Design review of antibody Fv variants against a calcium-binding protein

The target was a calcium-binding protein, or possibly one domain of it: MPTILAHQAPNTPTPVRYPPPMASRGNATLEAKIEEATVDTDGHEDERAGLFARIEEHLAVPFTTTVLGVEVTVRTIDLTADTIVAVCARGHHRQRIGLLDLPLPTPPPDGAGWIDAYRHWAGR

The starting Fv had a heavy chain (HC) and a light chain (LC), each numbered sequentially: VH: QVQLVQSGAEVKKPGASVKVSCKASGYTFTSNSIHWVRQAPGQGLEWIGYIKPASGQTYYNQKFKNRVTMTRDTSTSTAYMELSRLRSEDTAVYYCARWVLIRSTARMVLDIWGQGTTLTVSS VL: DIQMTQSPSSLSASVGDRVTITCKASQSLSYSGNSYLNWYQQKPGKAPKLLIYAASTLHSGVPSRFSGSGSGTDFTLTISPVQAEDFATYYCQQSADWPYTFGAGTKLELK

Here is the predicted structure of the unmutated complex.
Amino acid sequence: MPTILAHQAPNTPTPVRYPPPMASRGNATLEAKIEEATVDTDGHEDERAGLFARIEEHLAVPFTTTVLGVEVTVRTIDLTADTIVAVCARGHHRQRIGLLDLPLPTPPPDGAGWIDAYRHWAGR
Amino acid sequence: QVQLVQSGAEVKKPGASVKVSCKASGYTFTSNSIHWVRQAPGQGLEWIGYIKPASGQTYYNQKFKNRVTMTRDTSTSTAYMELSRLRSEDTAVYYCARWVLIRSTARMVLDIWGQGTTLTVSS
Amino acid sequence: DIQMTQSPSSLSASVGDRVTITCKASQSLSYSGNSYLNWYQQKPGKAPKLLIYAASTLHSGVPSRFSGSGSGTDFTLTISPVQAEDFATYYCQQSADWPYTFGAGTKLELK
């Protein structure tokens, strides 16, 4: 192939003053959270338990959200053998709803970034 | 070894406030919620609420009607529970307990308890 | 709140006996094969000690003479054979929802 010649005079690095190299800043932050949550874990189920522990510690509960047009209160989260659930209430009724399926309100509760990390880990 | 050590016994008059401390050692304090449970003389156990030490977030049993405040000091690994507008029925032993995930069974439990702090509320 | 009804309130036993304590919840404590029921032992002047969690799983260091069973709303703690150190008060506790709630206790006394 013939060379040549770019018009750009010195091939000096672009004088770019950027925040840390974060080409996918959102994903890099989620992947950092996943790595933190899954340190010293062994296998997929143990990794889920690690993510649960981070969500449990940081997520502000209770909060309200809307599921299929119905307002519910998320009272806490809980870990099962195969998923993380939100323990939801409407009046006197209680129901566990998979956290991967739970709509988050706008604005999201404090700590919701750990739910985002869990969703990313699960391929959602 | 993991332990929770609580402040000493308190005697208070109705209408006063009390602040009980719970100092953690042997584990990373910010990794686990601290729960508070009380036991009136000759009675069963009653759950008061919890604090998450990392964020300071709390959740209270509605029975305590805005009389309870839980705080923590991460620099001293100490959780606190303050109960205000004391009544004679608040006479009880107050326990703190660590809330942990047992990963092999995916269950949260109260595994380590403080020794208890006796509160007597009398005229 | 989930109400926990525990029976009997007290019972007497001799060393070597088999004893059974029951606990009933006002609503199911089971979800996806998990049971949200714990058992504690408490001796006078001491904090409660976790014995059994998840209805039937022994906590670390708990002797195998303790066993738990049940699901849904009905749960049982069994001690067989009773030893001298087992005379104490026993509490069930649900961990399915806030507030956590406890049974009123069962005092196991030496006959």
């Amino acid at each position: 192939m013939p060379t040549i010649l770019a018009h750009q005079a010195p091939n000096t690095p672009t004088p770019v003053r950027y925040p840390p190299p974060m080409a996918s800043r959102g994903n890099a932050t989620l992947e950092a959270k996943i790595e933190e949550a899954t340190v010293d874990t062994d296998g997929h189920e143990d990794e889920r338990a690690g993510l649960f522990a981070r969500i449990e510690e940081h997520l502000a509960v209770p909060f309200t959200t809307t599921v299929l047009g119905v307002e519910v209160t998320v009272r806490t989260i809980d870990l099962t053998a195969d998923t993380i659930v939100a323990v939801c209430a409407r009046g006197h009724h209680r129901q566990r709803i998979g956290l991967l399926d739970l709509p988050l309100p706008t604005p999201p509760p404090d700590g919701a970034g750990w739910i985002d990390a869990y969703r990313h880990w699960a391929g959602r | 070894q993991v332990q929770l050590v609580q402040s000493g016994a308190e005697v208070k008059k109705p209408g006063a406030s009390v602040k009980v401390s719970c100092k953690a050692s042997g584990y990373t304090f910010t990794s686990n919620s601290i729960h508070w449970v009380r036991q009136a003389p000759g009675q069963g156990l009653e759950w008061i609420g919890y604090i998450k030490p990392a964020s300071g977030q709390t959740y209270y049993n509605q029975k305590f009607k805005n009389r309870v405040t839980m705080t923590r000091d991460t620099s001293t690994s100490t959780a606190y529970m303050e109960l205000s507008r004391l009544r004679s029925e608040d006479t009880a032993v107050y326990y703190c307990a660590r809330w942990v995930l047992i990963r092999s069974t995916a269950r949260m439990v109260l595994d380590i308890w403080g020794q208890g702090t006796t509160l007597t509320v009398s005229s | 709140d989930i109400q926990m009804t525990q029976s009997p309130s007290s019972l007497s036993a001799s060393v070597g006996d088999r004893v059974t304590i029951t606990c009933k919840a006002s609503q199911s404590l089971s979800y996806s094969g998990n049971s949200y029921l714990n058992w504690y032992q408490q001796k006078p002047g001491k904090a409660p000690k976790l014995l059994i969690y998840a209805a039937s799983t022994l906590h670390s260091g708990v002797p195998s003479r303790f066993s738990g069973s049940g699901s849904g709303t009905d749960f049982t703690l069994t001690i067989s054979p009773v030893q001298a150190e087992d005379f104490a008060t026993y509490y069930c506790q649900q961990s399915a929802d806030w507030p956590y709630t406890f049974g009123a206790g069962t005092k196991l006394e030496l006959k």

All structures and effects on binding described here came from computational predictions, and none was measured.

The first candidate combined LC Tyr31 to Ile with LC Pro99 to Asn, and it ranked lower than the starting Fv, which remained the parent sequence. In CDR-L1, the tyrosine had rested against target Thr80, Val85 and Arg96, whereas isoleucine reached only Arg96. LC Asn99 gave up the proline's faint contact with target Arg75, and the LC Ala96 backbone lost its hydrogen bond to target Arg96. Losing the broad ring was a plausible cost, though the swaps were not separated.

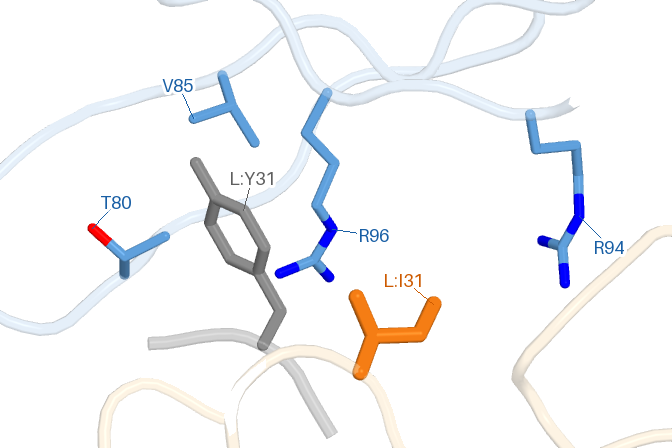
LC Tyr31 to Ile, with the old side chain in gray, the new one in orange, and target Thr80, Val85, Arg94 and Arg96 in blue. In every panel, a dashed line is a polar contact in that particular model; the text follows the consensus of the predictions, so the two can differ.

Swapping LC Tyr36 to Leu left the ranking about the same. The tyrosine had hydrogen-bonded to target Asp78 and lain against it and Arg96, while leucine only grazed them. New hydrogen bonds may have compensated: LC Tyr31 to target Asp78, HC Trp99 to target Glu56, and HC Arg107 to the backbone of target Leu79. The swap was not kept.

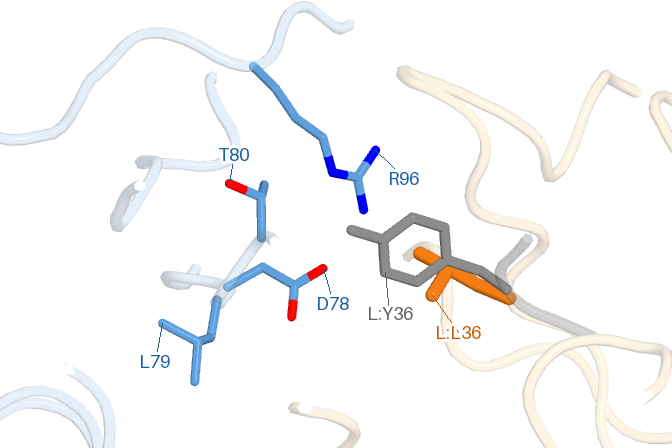
LC Tyr36 to Leu beside target Asp78, Leu79, Thr80 and Arg96.

With LC Asn34 to Asp, the modelled interaction was essentially unchanged. The asparagine had skimmed the target loop at Thr80 and Ala81, and aspartate settled against Thr80 and hydrogen-bonded to the Ala81 backbone. Meanwhile, LC Tyr36 lost its hydrogen bond to target Asp78, suggesting an even trade within CDR-L1. The parent sequence kept its asparagine.

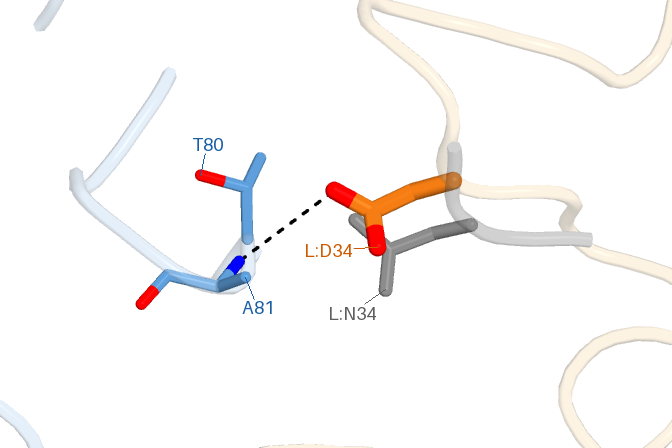
LC Asn34 to Asp near target Thr80 and Ala81.

LC Tyr31 to Glu, made alone, ranked lower than the parent sequence. Glutamate stayed against target Arg96 and formed a salt bridge with it, but the tyrosine's contacts with target Thr80 and Val85 disappeared. As with isoleucine, the footprint shrank to the arginine, so covering this patch appeared to matter more than matching its charge.

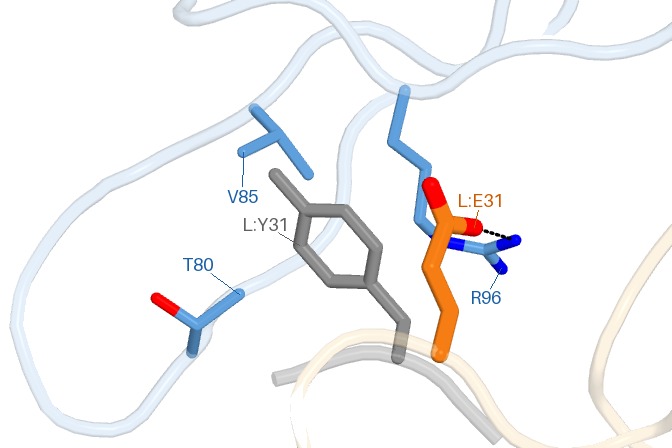
LC Tyr31 to Glu with target Thr80, Val85 and Arg96.

Changing LC Asp97 to Asn made the modelled interaction far weaker. This CDR-L3 aspartate had formed salt bridges with Arg75 and Arg94 on the target's strands. The candidate could not be placed reliably on the target, so its new contacts were unknown. Because asparagine has nearly the same shape without the charge, the result pointed to the negative charge as the important feature.

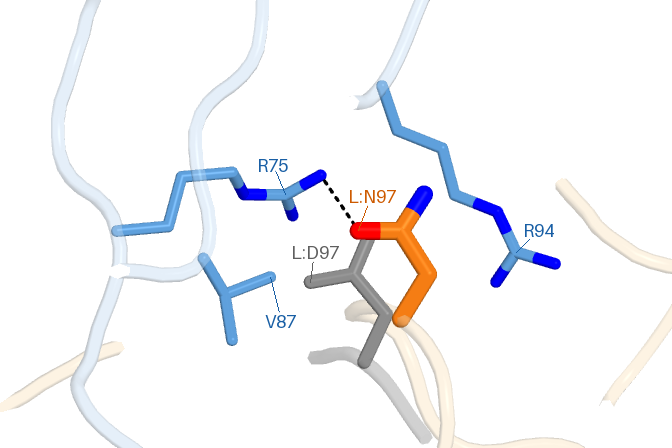
LC Asp97 to Asn shown with target Arg75, Val87 and Arg94.

The candidate carrying HC Gln57 to Asn ranked higher and became the parent sequence. In CDR-H2, glutamine had hydrogen-bonded to the backbone of target His58 and Ala60. Asparagine, one carbon shorter, still leaned on Ala60 but bonded to the backbone of target Val61 instead. HC Trp99 gained a hydrogen bond to target Glu56, HC Met108 moved against that glutamate, and LC Asp97 nestled against target Arg94, although LC Tyr36 drew away from target Arg96. The shorter amide seemed to fit this target loop better.

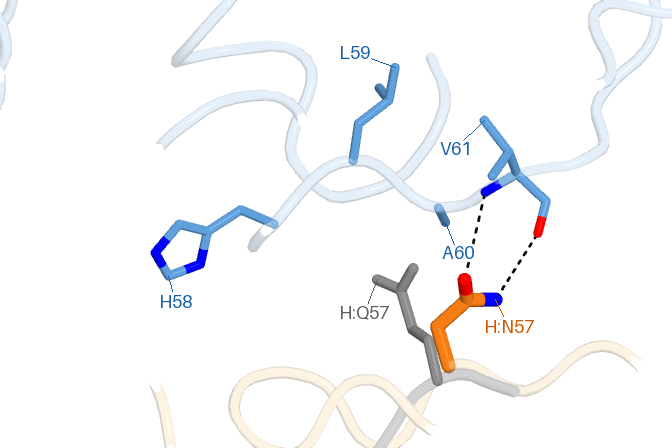
HC Gln57 to Asn alongside target His58, Leu59, Ala60 and Val61.

HC Ala106 to Gly and LC Trp98 to Pro came together, and the modelled interaction got stronger, so both entered the parent sequence. Glycine retained little of the alanine's contact with target Leu79. Proline preserved the backbone hydrogen bond to target Arg75 and the contact with Thr76, but did not lie against Arg75 as tryptophan had.

The gains appeared elsewhere. HC Tyr59 hydrogen-bonded to target Arg75, HC Arg103 bonded to the backbone of target Asp46, and HC Arg107 formed a salt bridge with target Asp78. HC Trp99 lost its bond to target Glu56, and HC Met108 withdrew from target Phe52 and Glu56. A more flexible CDR-H3 or a stiffer, less bulky CDR-L3 could have allowed this rearrangement, and neither swap could be credited alone.

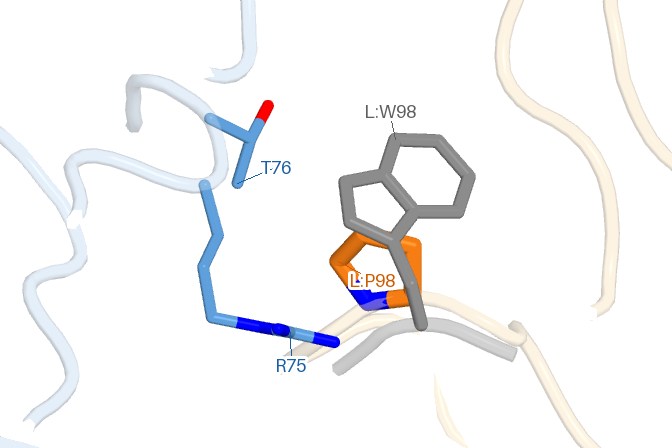
LC Trp98 to Pro next to target Arg75 and Thr76.

HC Ser33 to Thr ranked about level with the parent sequence and was not carried forward. The CDR-H1 serine had only brushed Glu56 and Glu57 on the target helix, and threonine made a hydrogen bond to Glu56. Such a bond can add little when both partners must give up water to form it, which may have applied here.

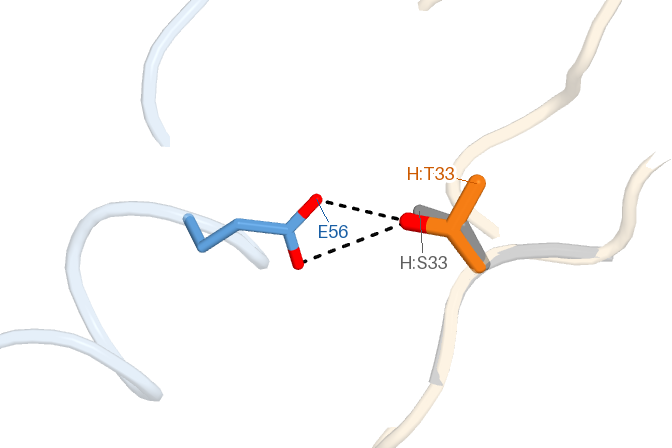
HC Ser33 to Thr beside target Glu56.

The modelled interaction weakened with LC Asp97 to Trp. The large ring spread over target Val87, Cys88 and Arg94, and HC Met108 regained contact with target Glu56, but the salt bridges to target Arg75 and Arg94 were gone. Added surface apparently could not replace the charge pairing, in agreement with the asparagine result.

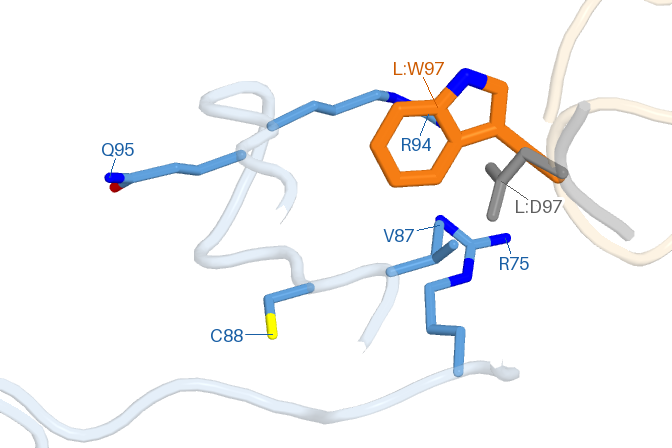
LC Asp97 to Trp among target Arg75, Val87, Cys88, Arg94 and Gln95.

A candidate pairing HC Gly106 to Glu with LC Tyr100 to Leu ranked far lower. Glutamate made fuller contact with target Leu79 than glycine had, but brought its negative charge close to target Glu45. Leucine lost the tyrosine's light touch on target Thr76, and HC Tyr59 lost its hydrogen bond to target Arg75. New HC contacts with target Phe52, Glu56 and Val61 did not make up the difference. Charge repulsion was a likely contributor, although its share was not isolated.

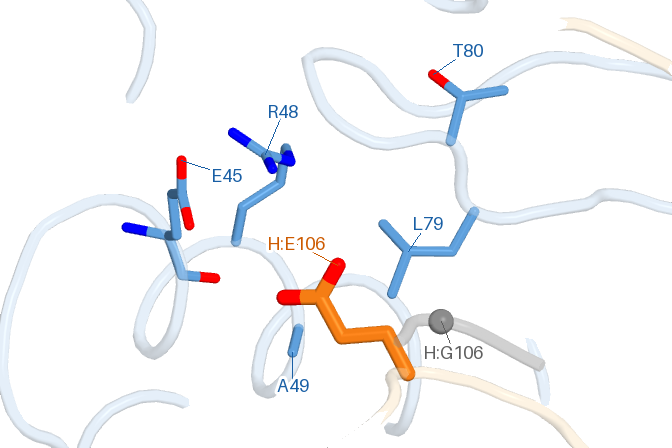
HC Gly106 to Glu with target Glu45, Arg48, Ala49, Leu79 and Thr80.

On its own, LC Tyr100 to Thr weakened the modelled interaction. The tyrosine had scarcely reached target Thr76 and threonine made no lasting contact, so the direct change explained little. However, the bond from HC Tyr59 to target Arg75 vanished again, as it had in the leucine candidate, while LC Pro98 moved against that arginine. The ring may have served mainly to position its neighbours.

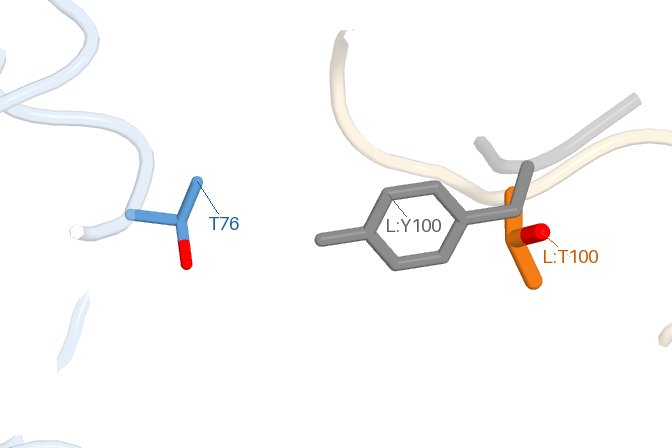
LC Tyr100 to Thr near target Thr76.

LC Pro98 to Tyr ranked below the parent sequence. Both residues made the backbone hydrogen bond to target Arg75 and touched Thr76, and HC Met108 even recovered contact with target Phe52. The contacts therefore did not explain the drop. One possibility was that proline's restricted backbone helped hold the adjacent LC Asp97 in place.

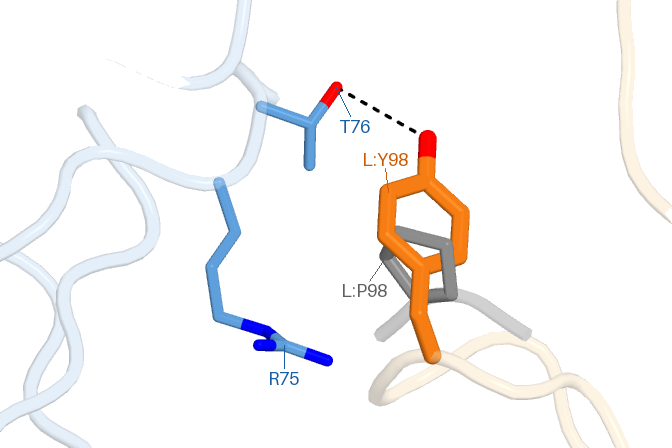
LC Pro98 to Tyr alongside target Arg75 and Thr76.

When HC Leu101 was swapped to Val, the modelled interaction got weaker. From CDR-H3, leucine had spanned Ala49 and Phe52 on the target helix and Leu79 on a target strand. Valine reached only the helix, at Phe52 and Ala53, and HC Arg103 lost its bond to the backbone of target Asp46. Although HC Met108 closed in on target Phe52 and Glu56, valine seemed too short to fill this hydrophobic patch.

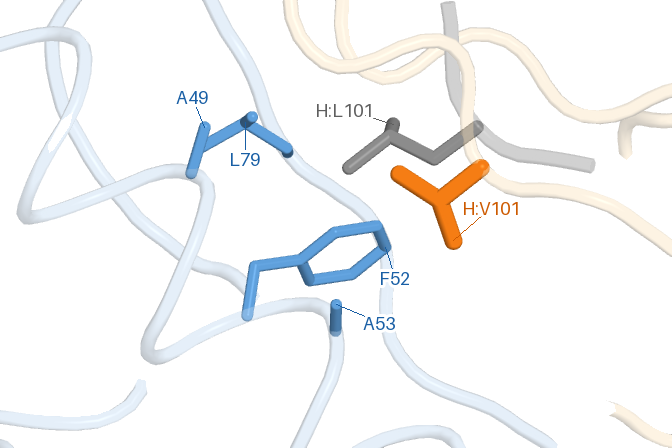
HC Leu101 to Val with target Ala49, Phe52, Ala53 and Leu79.

Together, HC Asn57 to Ile and LC Pro98 to His ranked far lower. Isoleucine stayed against target Ala60 but had no polar group to bond with the Val61 backbone. Histidine kept the backbone bond to target Arg75 while losing contact with Thr76. HC Tyr59 also lost its bond to target Arg75, though HC Trp99 and HC Met108 regained contacts on the target helix. Either swap, or both, could have caused the fall.

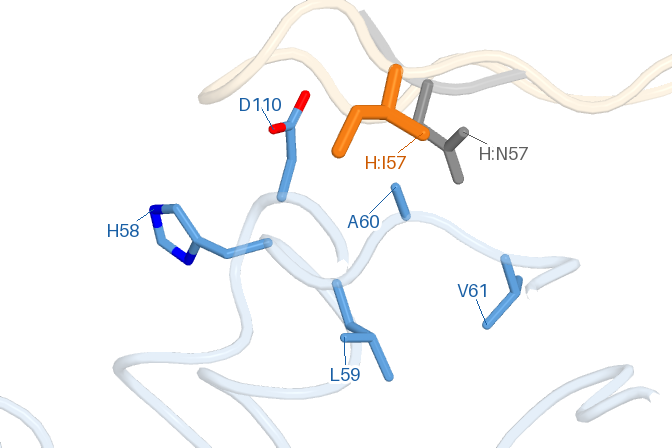
HC Asn57 to Ile shown with target His58, Leu59, Ala60, Val61 and Asp110.

HC Arg107 to Tyr gave a weaker modelled interaction. Arginine had supplied a salt bridge to target Asp78 and a hydrogen bond to the Leu79 backbone, whereas tyrosine found no stable partner. Nearby, LC Tyr31 left target Thr80 and LC Tyr36 lost its bond to target Asp78. Gains at HC Met108 and LC Tyr100 did not compensate, suggesting that this acidic spot favored a long, positively charged side chain.

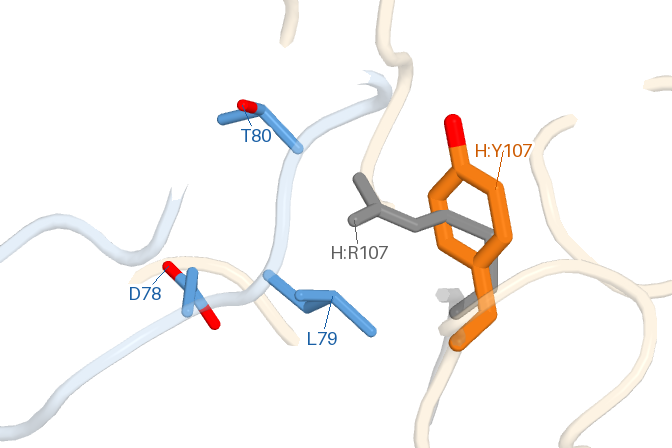
HC Arg107 to Tyr beside target Asp78, Leu79 and Thr80.

HC Asn57 to Gln, which restored the starting residue, ranked lower. Contact with target Ala60 persisted, but the hydrogen bond moved from the backbone of target Val61 back to that of His58. Asparagine had now outranked glutamine in two sequence backgrounds, supporting the inference that the reach of the amide mattered.

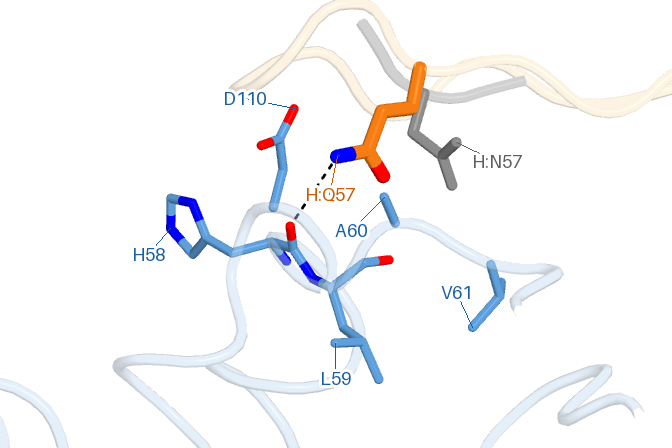
HC Asn57 to Gln near target His58, Leu59, Ala60, Val61 and Asp110.

Swapping HC Ser55 to Ile strengthened the modelled interaction, and the candidate became the parent sequence. Serine had made only glancing contact with target Glu57 and His58. Isoleucine lay against His58 and Ala60, where the target helix gave way to a loop, and HC Met108 regained contact with target Glu56. The larger nonpolar side chain probably covered surface that serine had left open.

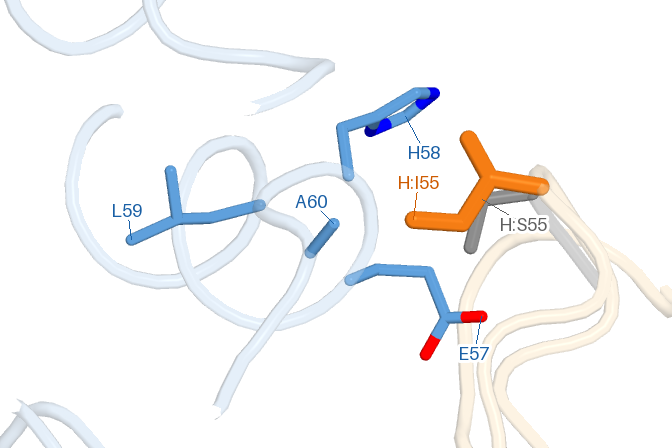
HC Ser55 to Ile with target Glu57, His58, Leu59 and Ala60.

That candidate was the best overall, carrying HC Ser55 to Ile, HC Gln57 to Asn, HC Ala106 to Gly and LC Trp98 to Pro. It ranked far higher than the starting Fv, and its interface was predicted with confidence.

Its sequence was: VH: QVQLVQSGAEVKKPGASVKVSCKASGYTFTSNSIHWVRQAPGQGLEWIGYIKPAIGNTYYNQKFKNRVTMTRDTSTSTAYMELSRLRSEDTAVYYCARWVLIRSTGRMVLDIWGQGTTLTVSS VL: DIQMTQSPSSLSASVGDRVTITCKASQSLSYSGNSYLNWYQQKPGKAPKLLIYAASTLHSGVPSRFSGSGSGTDFTLTISPVQAEDFATYYCQQSADPPYTFGAGTKLELK

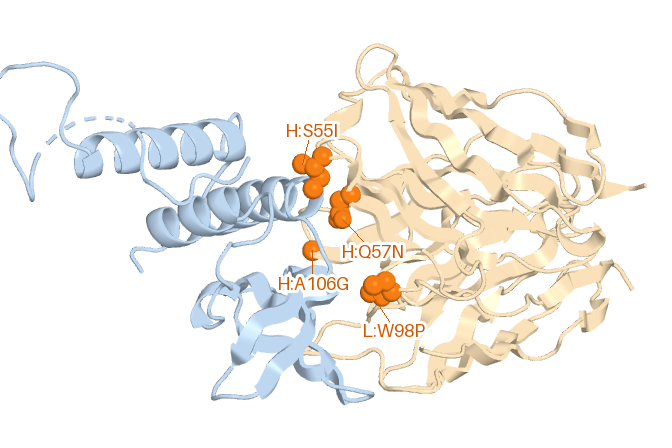
The whole final complex, with the target in pale blue, the binder in pale orange and the side chains that differ from the start as orange spheres.

Across the target's strands, the predictions favored matched charges and broad coverage. LC Asp97 paired with target Arg75 and Arg94, HC Arg107 paired with target Asp78, and the aromatic LC Tyr31 covered target Thr80 and Arg96. Between helix and strand, they favored a hydrophobic side chain with the reach of HC Leu101, spanning target Ala49, Phe52 and Leu79. At the end of the helix, they preferred nonpolar HC Ile55 against target His58 and Ala60, beside the short amide of HC Asn57 bonding to the backbone of target Val61.

The predictions also favored HC Gly106 and LC Pro98 as a pair, and tyrosine at LC position 100 despite its slight direct contact. HC Lys52 bonded to the backbone of target Glu56 and Leu59, HC Tyr59 to target Arg75, and HC Arg103 to target Asp46, but no alternatives were tried at those positions. HC Ser33, LC Asn34 and LC Tyr36 each tolerated the one swap tested.

The changes to avoid, on these predictions, were removing the charge of LC Asp97 or HC Arg107, shrinking LC Tyr31, LC Tyr100 or HC Leu101, lengthening HC Asn57, and putting an aromatic residue in place of LC Pro98. An acid at HC position 106, near target Glu45, was also suspect, though it was seen only alongside another swap.